The target is an ABC transporter domain-containing protein.

Target sequence: MLQILERVGLAREHLYRYPHEFSGGQKQRIAIARALITHPKFIVLDEPTSSVDVSVRASLLDLFKELQKKMGLTYLFISHDLSMIEAISDRVAVMYLGKIVEIADPRELFDNPLHPYTQALFSAIPIPDPEIRRERIILGGEPPSPANPPSGCRFHPRCRYAREICSSQEPALTEVKPGHYVACHLY

Starting minibinder sequence: QSPLERILRDPQALAELAEFAYKFTRAFREFFPGAPGLALPADFESPGDVVAEFLAAIRADGPLRELNAAFLEAAERGELGEVFSPRERRLLRQ

The two are predicted to dock like this:
Amino acid sequence: MLQILERVGLAREHLYRYPHEFSGGQKQRIAIARALITHPKFIVLDEPTSSVDVSVRASLLDLFKELQKKMGLTYLFISHDLSMIEAISDRVAVMYLGKIVEIADPRELFDNPLHPYTQALFSAIPIPDPEIRRERIILGGEPPSPANPPSGCRFHPRCRYAREICSSQEPALTEVKPGHYVACHLY
Amino acid sequence: QSPLERILRDPQALAELAEFAYKFTRAFREFFPGAPGLALPADFESPGDVVAEFLAAIRADGPLRELNAAFLEAAERGELGEVFSPRERRLLRQ
């Protein structure tokens, strides 16, 4: 117990405090420490940085990297923090309405997004290099409800490339190039 | 190469694992809204049905089975809505 607490940057007294006495970063470290008591090899982290400010995120990400190295952990991060994903991921899977639509390593995915949803998602990322211009893609309409997802490709009602097959047949996750997979009828 | 590594290298198996993990963690957070995140163990024995292997790993680990018992029972009874497919619900009942 205490060795795990020290690895996650917590002191013994943190075990006996009420949850409301902890910062957002301390709450995440306590949750991780509880999970590590079972000595897992695979950990799913759901939005681990969404409730912490930017000054704490870097130290939390360093903790995740340290624990992975020292304990041989594999992580599945579920996150909307694209900066975090780019910084620490070995592979990225893009999900729309509960379906994976694209898989690639971070560099390939950010440089060459292939699924129309992924392209729209990344078009909102600021590019500080003035030599690089990227048209912002604005998605029309409101997102569909997860309870009643569209048939076929779930993105088709909002897709500017939608074809008739997109509404009737779910696209398979297909390798378009080595290590880059897309679930889209364009490929 | 471990069974987990085989799953992670198979894009379809990885997609199934990620899709199930997302449904599981979102349903778990609705059931336990105070939880800031969820750590799930996995020491998969086989690259077979990813969902079945994931649930088997949770059930095989006594502490994790106890931690998830109320959630798994609620999901089995259908109290978490229609998030899970009929096949996934059947696996949750096991």

All structures and binding effects described here are computed rather than measured, and only experiments could confirm them.

## Variant 1: Leu4 and Leu14

Changing binder leucine 4 to methionine and leucine 14 to aspartate makes predicted binding much weaker. Leu4, in the first helix, rests against target Phe42, and Leu14, in the second, against target Ile103. The variant cannot be placed reliably. A charge beside isoleucine is a plausible cause, though neither edit is tested alone.

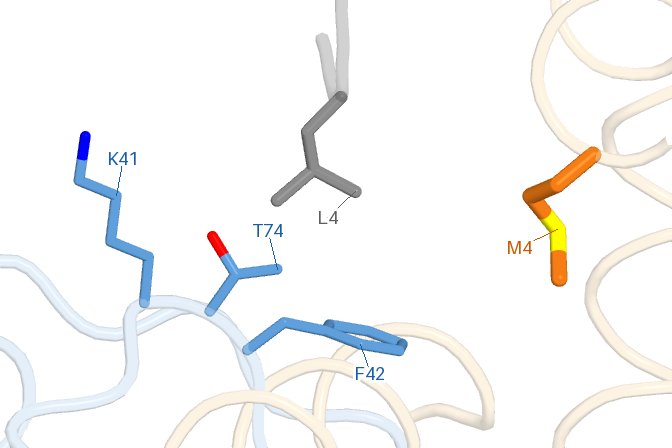
Leucine 4 to methionine, overlaid on the earlier pose near target Lys41, Phe42 and Thr74, with the old side chain gray, the new one orange and target residues blue. Dashes in these pictures mark polar contacts in a single prediction; the text follows the consensus of the predictions, so the two can differ.

## Variant 2: Leu92

Leucine 92 to phenylalanine is predicted to be harmless but brings no gain, so the starting design remains the current lead. Neither side chain at this fifth-helix position makes lasting contact with the target, which probably explains the tolerance.

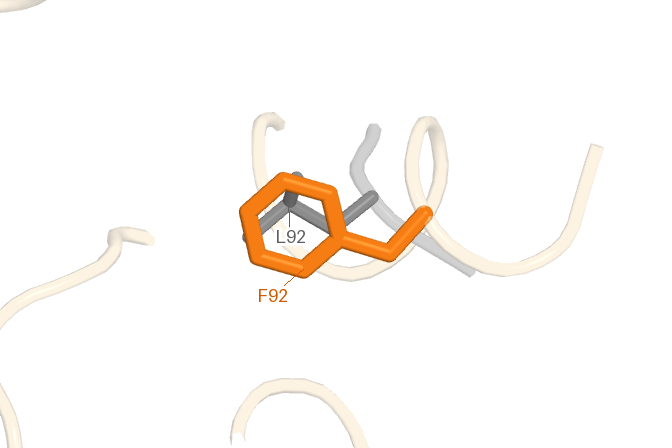
Leucine 92 to phenylalanine, with no target residue near enough to draw.

## Variant 3: Tyr22

With tyrosine 22 to arginine, the modelled interface deteriorates sharply. The tyrosine extends from the binder's second helix onto target Ile78 and Met95, whereas the variant has no dependable binding arrangement. These nonpolar neighbors likely suit an aromatic ring far better than a charged group.

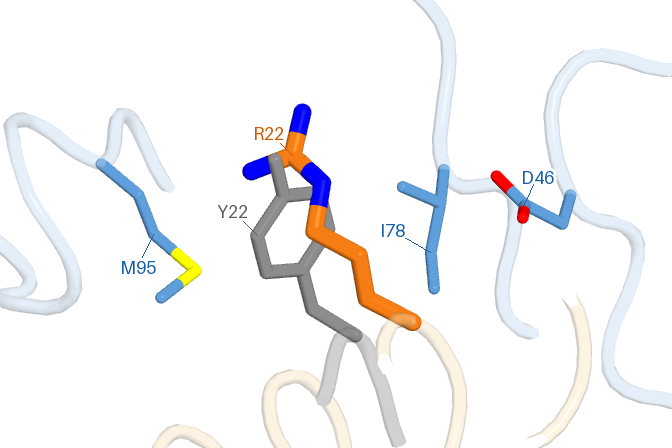
Tyrosine 22 to arginine beside target Asp46, Ile78 and Met95.

## Variant 4: Ala21

Alanine 21 to lysine is predicted to be very harmful. The alanine, also in the second helix, sets its methyl group against target Val44. With lysine, no convincing complex forms, suggesting that the spot cannot accommodate its length, its charge or both.

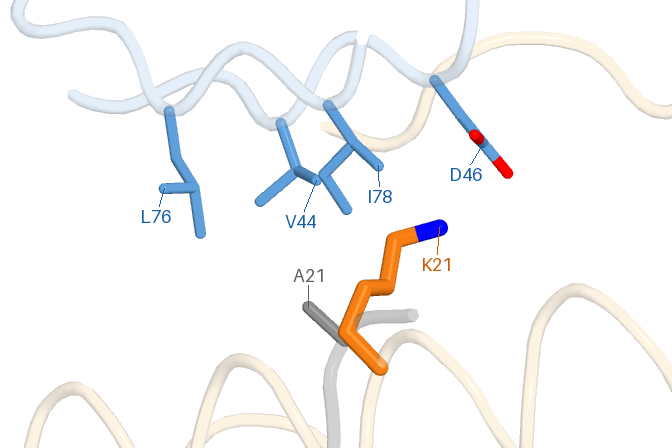
Alanine 21 to lysine near target Val44, Asp46, Leu76 and Ile78.

## Variant 5: Ala18 and Leu38

Predicted binding is weaker after alanine 18 to tryptophan and leucine 38 to methionine. In the second helix, Ala18 touches target Ile100, while tryptophan also reaches Leu76, Ala93 and Ile103. Strand position 38 only grazes the target either way. Binder Ala21 loses target Val44, so the large ring may prop the helix away, although the edits cannot be separated.

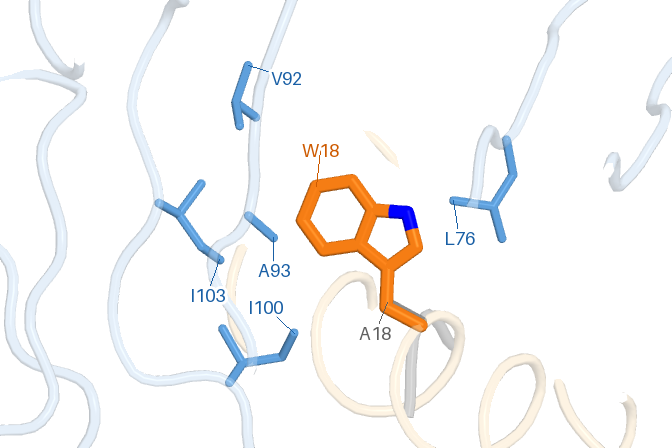
Alanine 18 to tryptophan among target Leu76, Ala93, Ile100 and Ile103.

## Variant 6: Leu40

Leucine 40 to isoleucine leaves predicted binding essentially unchanged and is not kept. The leucine lies in the binder's strand against target Val44, while isoleucine only brushes Phe42, Ile43 and Val44. Snug side-chain contact here appears dispensable.

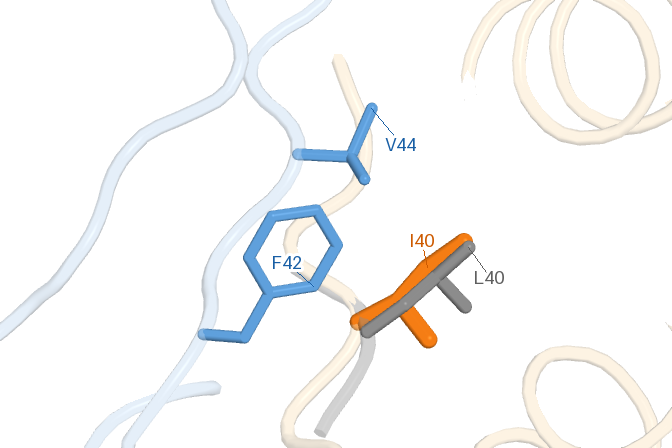
Leucine 40 to isoleucine beside target Phe42 and Val44.

## Variant 7: Glu19 and Ala42

The modelled interface deteriorates with glutamate 19 to serine and alanine 42 to glutamine. From the second helix, Glu19 lies along target Lys99 and Ile100, forming a salt bridge to the lysine and a hydrogen bond to the isoleucine's backbone. The shorter serine bonds only to the backbone of Gly98. Binder loop position 42 trades target Phe42 for Lys41, and the binder moves. Either loss could be responsible.

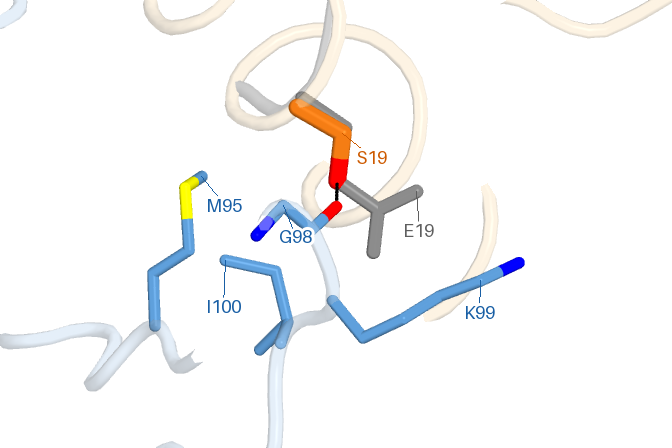
Glutamate 19 to serine near target Gly98, Lys99 and Ile100.

## Variant 8: Gln12 and Ala21

Glutamine 12 to methionine with alanine 21 to proline gives far weaker predicted binding. Both sit in the second helix, where Gln12 merely skims target Leu173 and Ala21 meets Val44. The variant finds no reliable placement. Proline disrupts a helix's backbone hydrogen bonding, making it the likelier, though unproven, cause.

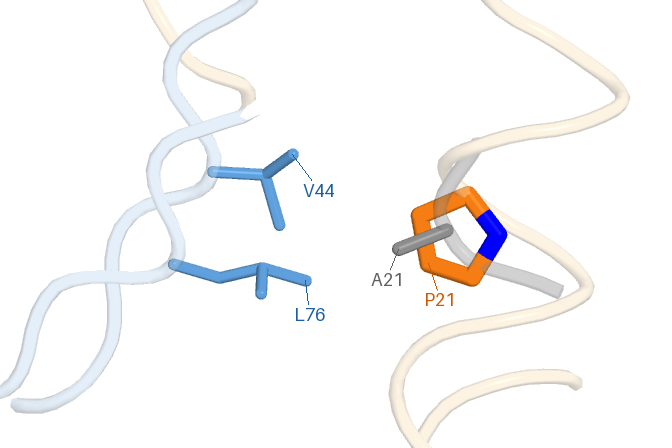
Alanine 21 to proline beside target Val44 and Leu76.

## Variant 9: Leu38

Predicted binding holds steady with leucine 38 to isoleucine, and the starting design stays the current lead. Both side chains at this strand position lightly touch target Val44 and Leu45. The binder resettles, bringing its Pro36 against target Gln28 without evident benefit.

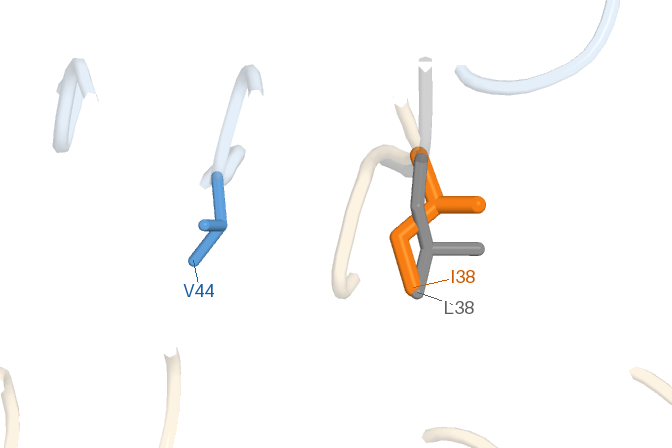
Leucine 38 to isoleucine near target Val44.

## Variant 10: Ala15 and Glu19

Together, alanine 15 to leucine and glutamate 19 to glycine are predicted to be severely harmful. Both original residues contact target Ile100 from the second helix, and the variant has no trustworthy bound position. Leucine may crowd the site, while glycine removes the glutamate's interactions and tends to destabilize helices.

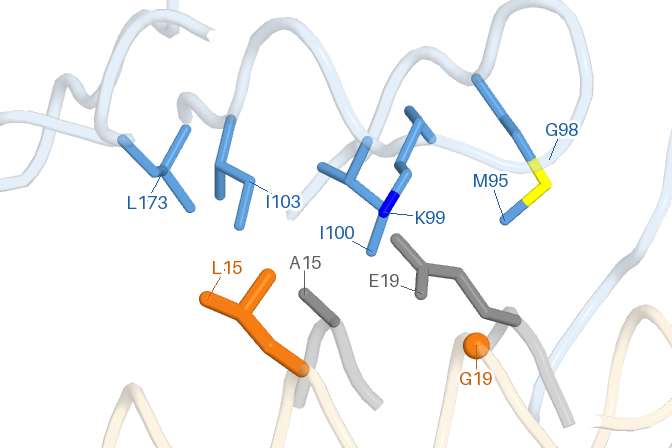
Alanine 15 to leucine and glutamate 19 to glycine around target Lys99, Ile100 and Ile103.

## Variant 11: Ala42 and Arg87

Predicted binding is stronger with alanine 42 to valine and arginine 87 to glutamate, and this variant becomes the current lead. Val42 keeps alanine's contact with target Phe42 and adds a hydrogen bond between their backbones. The binder shifts, and its Pro36 reaches target Lys27.

Valine favors extended backbones, so it may prolong the neighboring strand's pairing with the target. Position 87, in the fifth helix, makes no consistent target contact, but its charge reversal could still contribute.

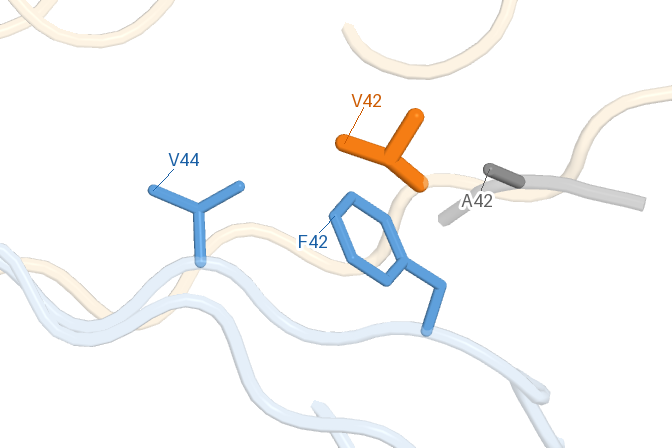
Alanine 42 to valine beside target Phe42 and Val44.

## Variant 12: Arg29 and Phe44

Arginine 29 to glutamine plus phenylalanine 44 to glutamine makes the modelled interface deteriorate badly. Second-helix position 29 loses its salt bridge to target Asp46, and loop position 44 leaves target Phe42. The binder moves, and its Leu38 and Leu40 lose backbone hydrogen bonds to target Asp46 and Val44, respectively. One or both replaced side chains may help hold the strand in place.

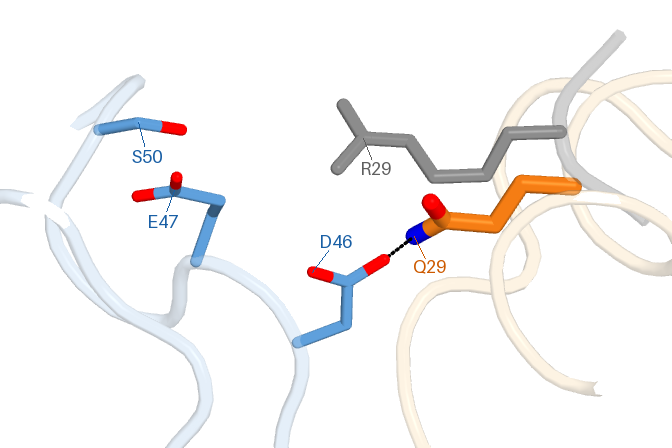
Arginine 29 to glutamine near target Asp46, Glu47 and Ser50.

## Variant 13: Leu4

Leucine 4 to phenylalanine is predicted to be harmful. In the current lead, this first-helix leucine touches target Phe42 and Thr74. Phenylalanine retains only Phe42, and the binder is displaced. The rigid ring seems to fit less well, despite having an aromatic partner.

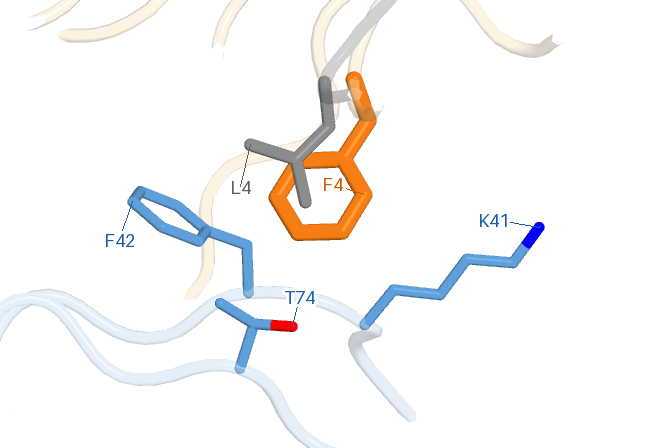
Leucine 4 to phenylalanine near target Lys41, Phe42 and Thr74.

## Variant 14: Gly37

The modelled interface improves with glycine 37 to proline, which is carried forward. The glycine, in the loop just before the binder's strand, has only glancing contacts. Proline rests against target Lys27 and Gln28, taking over Lys27 from binder Pro36. Binder Leu38, Ala39 and Leu4 gain contact with target Asp46, Ala31 and Lys41, respectively. The ring probably both adds contact surface and steadies the entry to the strand.

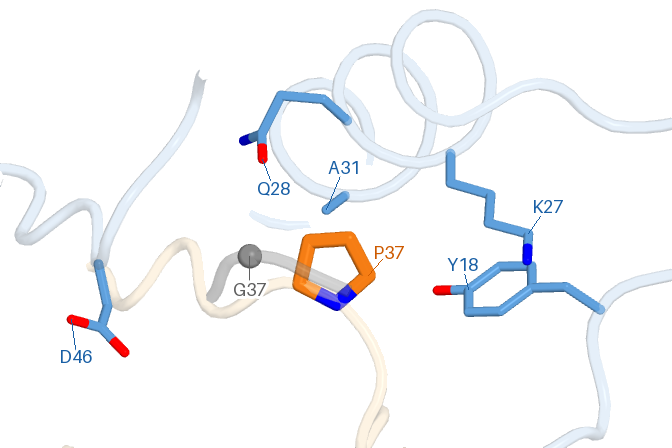
Glycine 37 to proline near target Lys27, Gln28, Ala31 and Asp46.

## Variant 15: Ala39

Alanine 39 to leucine yields weaker predicted binding. The alanine points from the binder's strand toward target Ala31, and leucine additionally reaches Ile32 and Leu45. However, binder Leu4, Pro37 and Leu38 lose their newly gained contacts with target Lys41, Lys27 and Asp46, respectively. The extra bulk apparently fills one spot at its neighbors' expense.

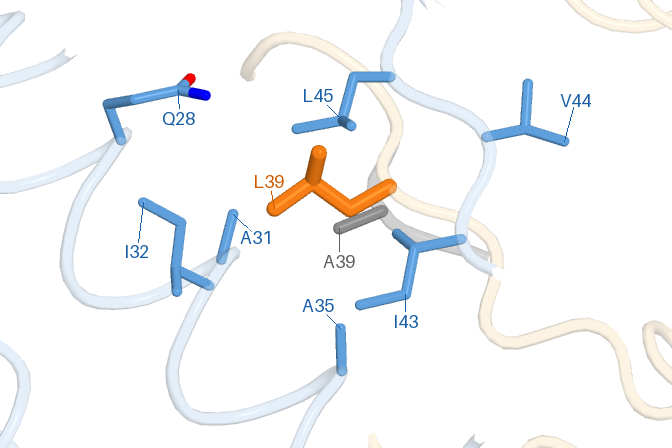
Alanine 39 to leucine among target Ala31, Ile32 and Leu45.

## Variant 16: Pro11 and Glu19

Proline 11 to alanine with glutamate 19 to glutamine is predicted to be helpful, and both edits join the current lead. Early in the second helix, Ala11 touches target Tyr181 as proline did. Gln19 retains contact with target Lys99 and Ile100 and the hydrogen bond to the latter's backbone, but gives up the salt bridge. That charge pair thus appears unnecessary. The contacts do not explain the gain or show which edit supplies it.

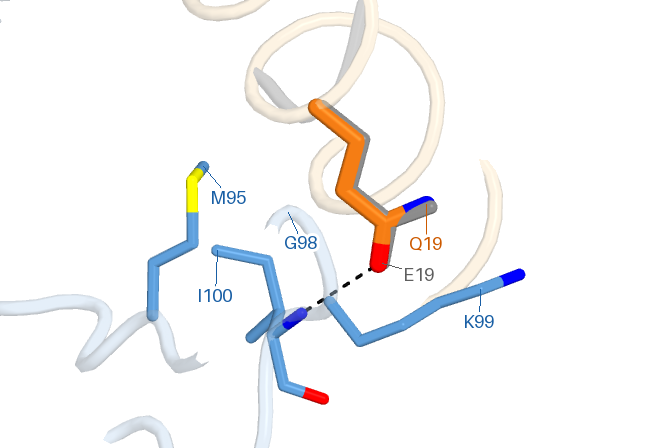
Glutamate 19 to glutamine beside target Lys99 and Ile100.

## Variant 17: Ala11 and Leu38

Predicted binding is weaker with alanine 11 to proline and leucine 38 to valine, so neither is kept. The restored proline still meets target Tyr181. Strand position 38 loses its close contact and backbone hydrogen bond with target Asp46, and as the binder shifts, its Pro37 and Ala39 leave target Lys27 and Ala31. Valine may be too short, since the similarly branched isoleucine is tolerated in an earlier background, but the proline could share responsibility.

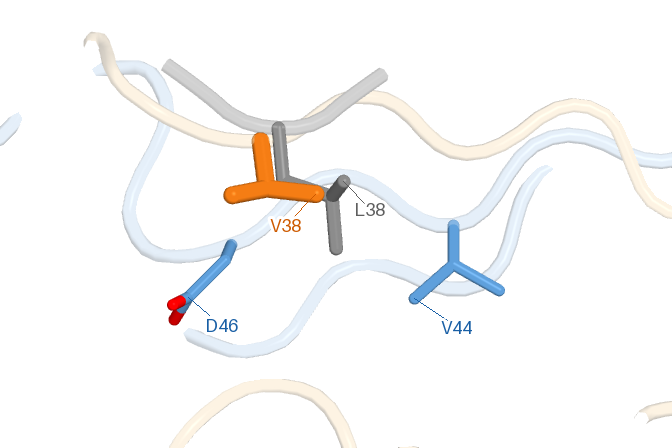
Leucine 38 to valine near target Val44 and Asp46.

## What this target wants

Variant 16 is the best design overall, with much stronger predicted binding than the start and a confidently modelled interface. It carries Ala11, Gln19, Pro37, Val42 and Glu87.

Final sequence: QSPLERILRDAQALAELAQFAYKFTRAFREFFPGAPPLALPVDFESPGDVVAEFLAAIRADGPLRELNAAFLEAAERGELGEVFSPEERRLLRQ

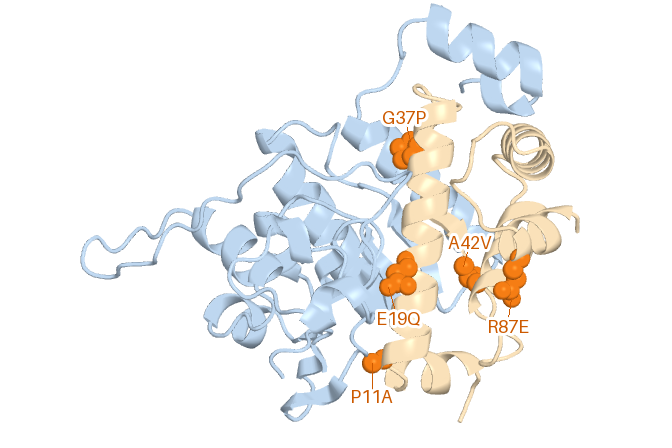
The final complex, with the target pale blue, the binder pale orange and side chains that differ from the start as orange spheres.

The predictions favor a binder strand paired with the target's, with binder Leu38, Leu40 and Val42 forming backbone hydrogen bonds to target Asp46, Val44 and Phe42, respectively. They favor proline at binder position 37, against target Lys27 and Gln28, and a small residue at 39, facing target Ala31. Nonpolar binder residues Leu4, Leu17, Val42 and Phe44 surround target Phe42.

Along the binder's second helix, the predictions favor an aromatic residue at 22 against target Met95 and alanine at 21. Position 19 appears to need a polar side chain long enough to reach the backbone of target Ile100, with no charge required. Keeping Leu14, Ala15, Ala18 and the Arg29 salt bridge to target Asp46 looks prudent, though all are changed only in paired edits.

The predictions argue against charges facing the nonpolar patches, proline or glycine within the second helix, and extra bulk at binder positions 4, 39 and probably 18. A larger side chain can touch more of this target and still leave the modelled interface worse.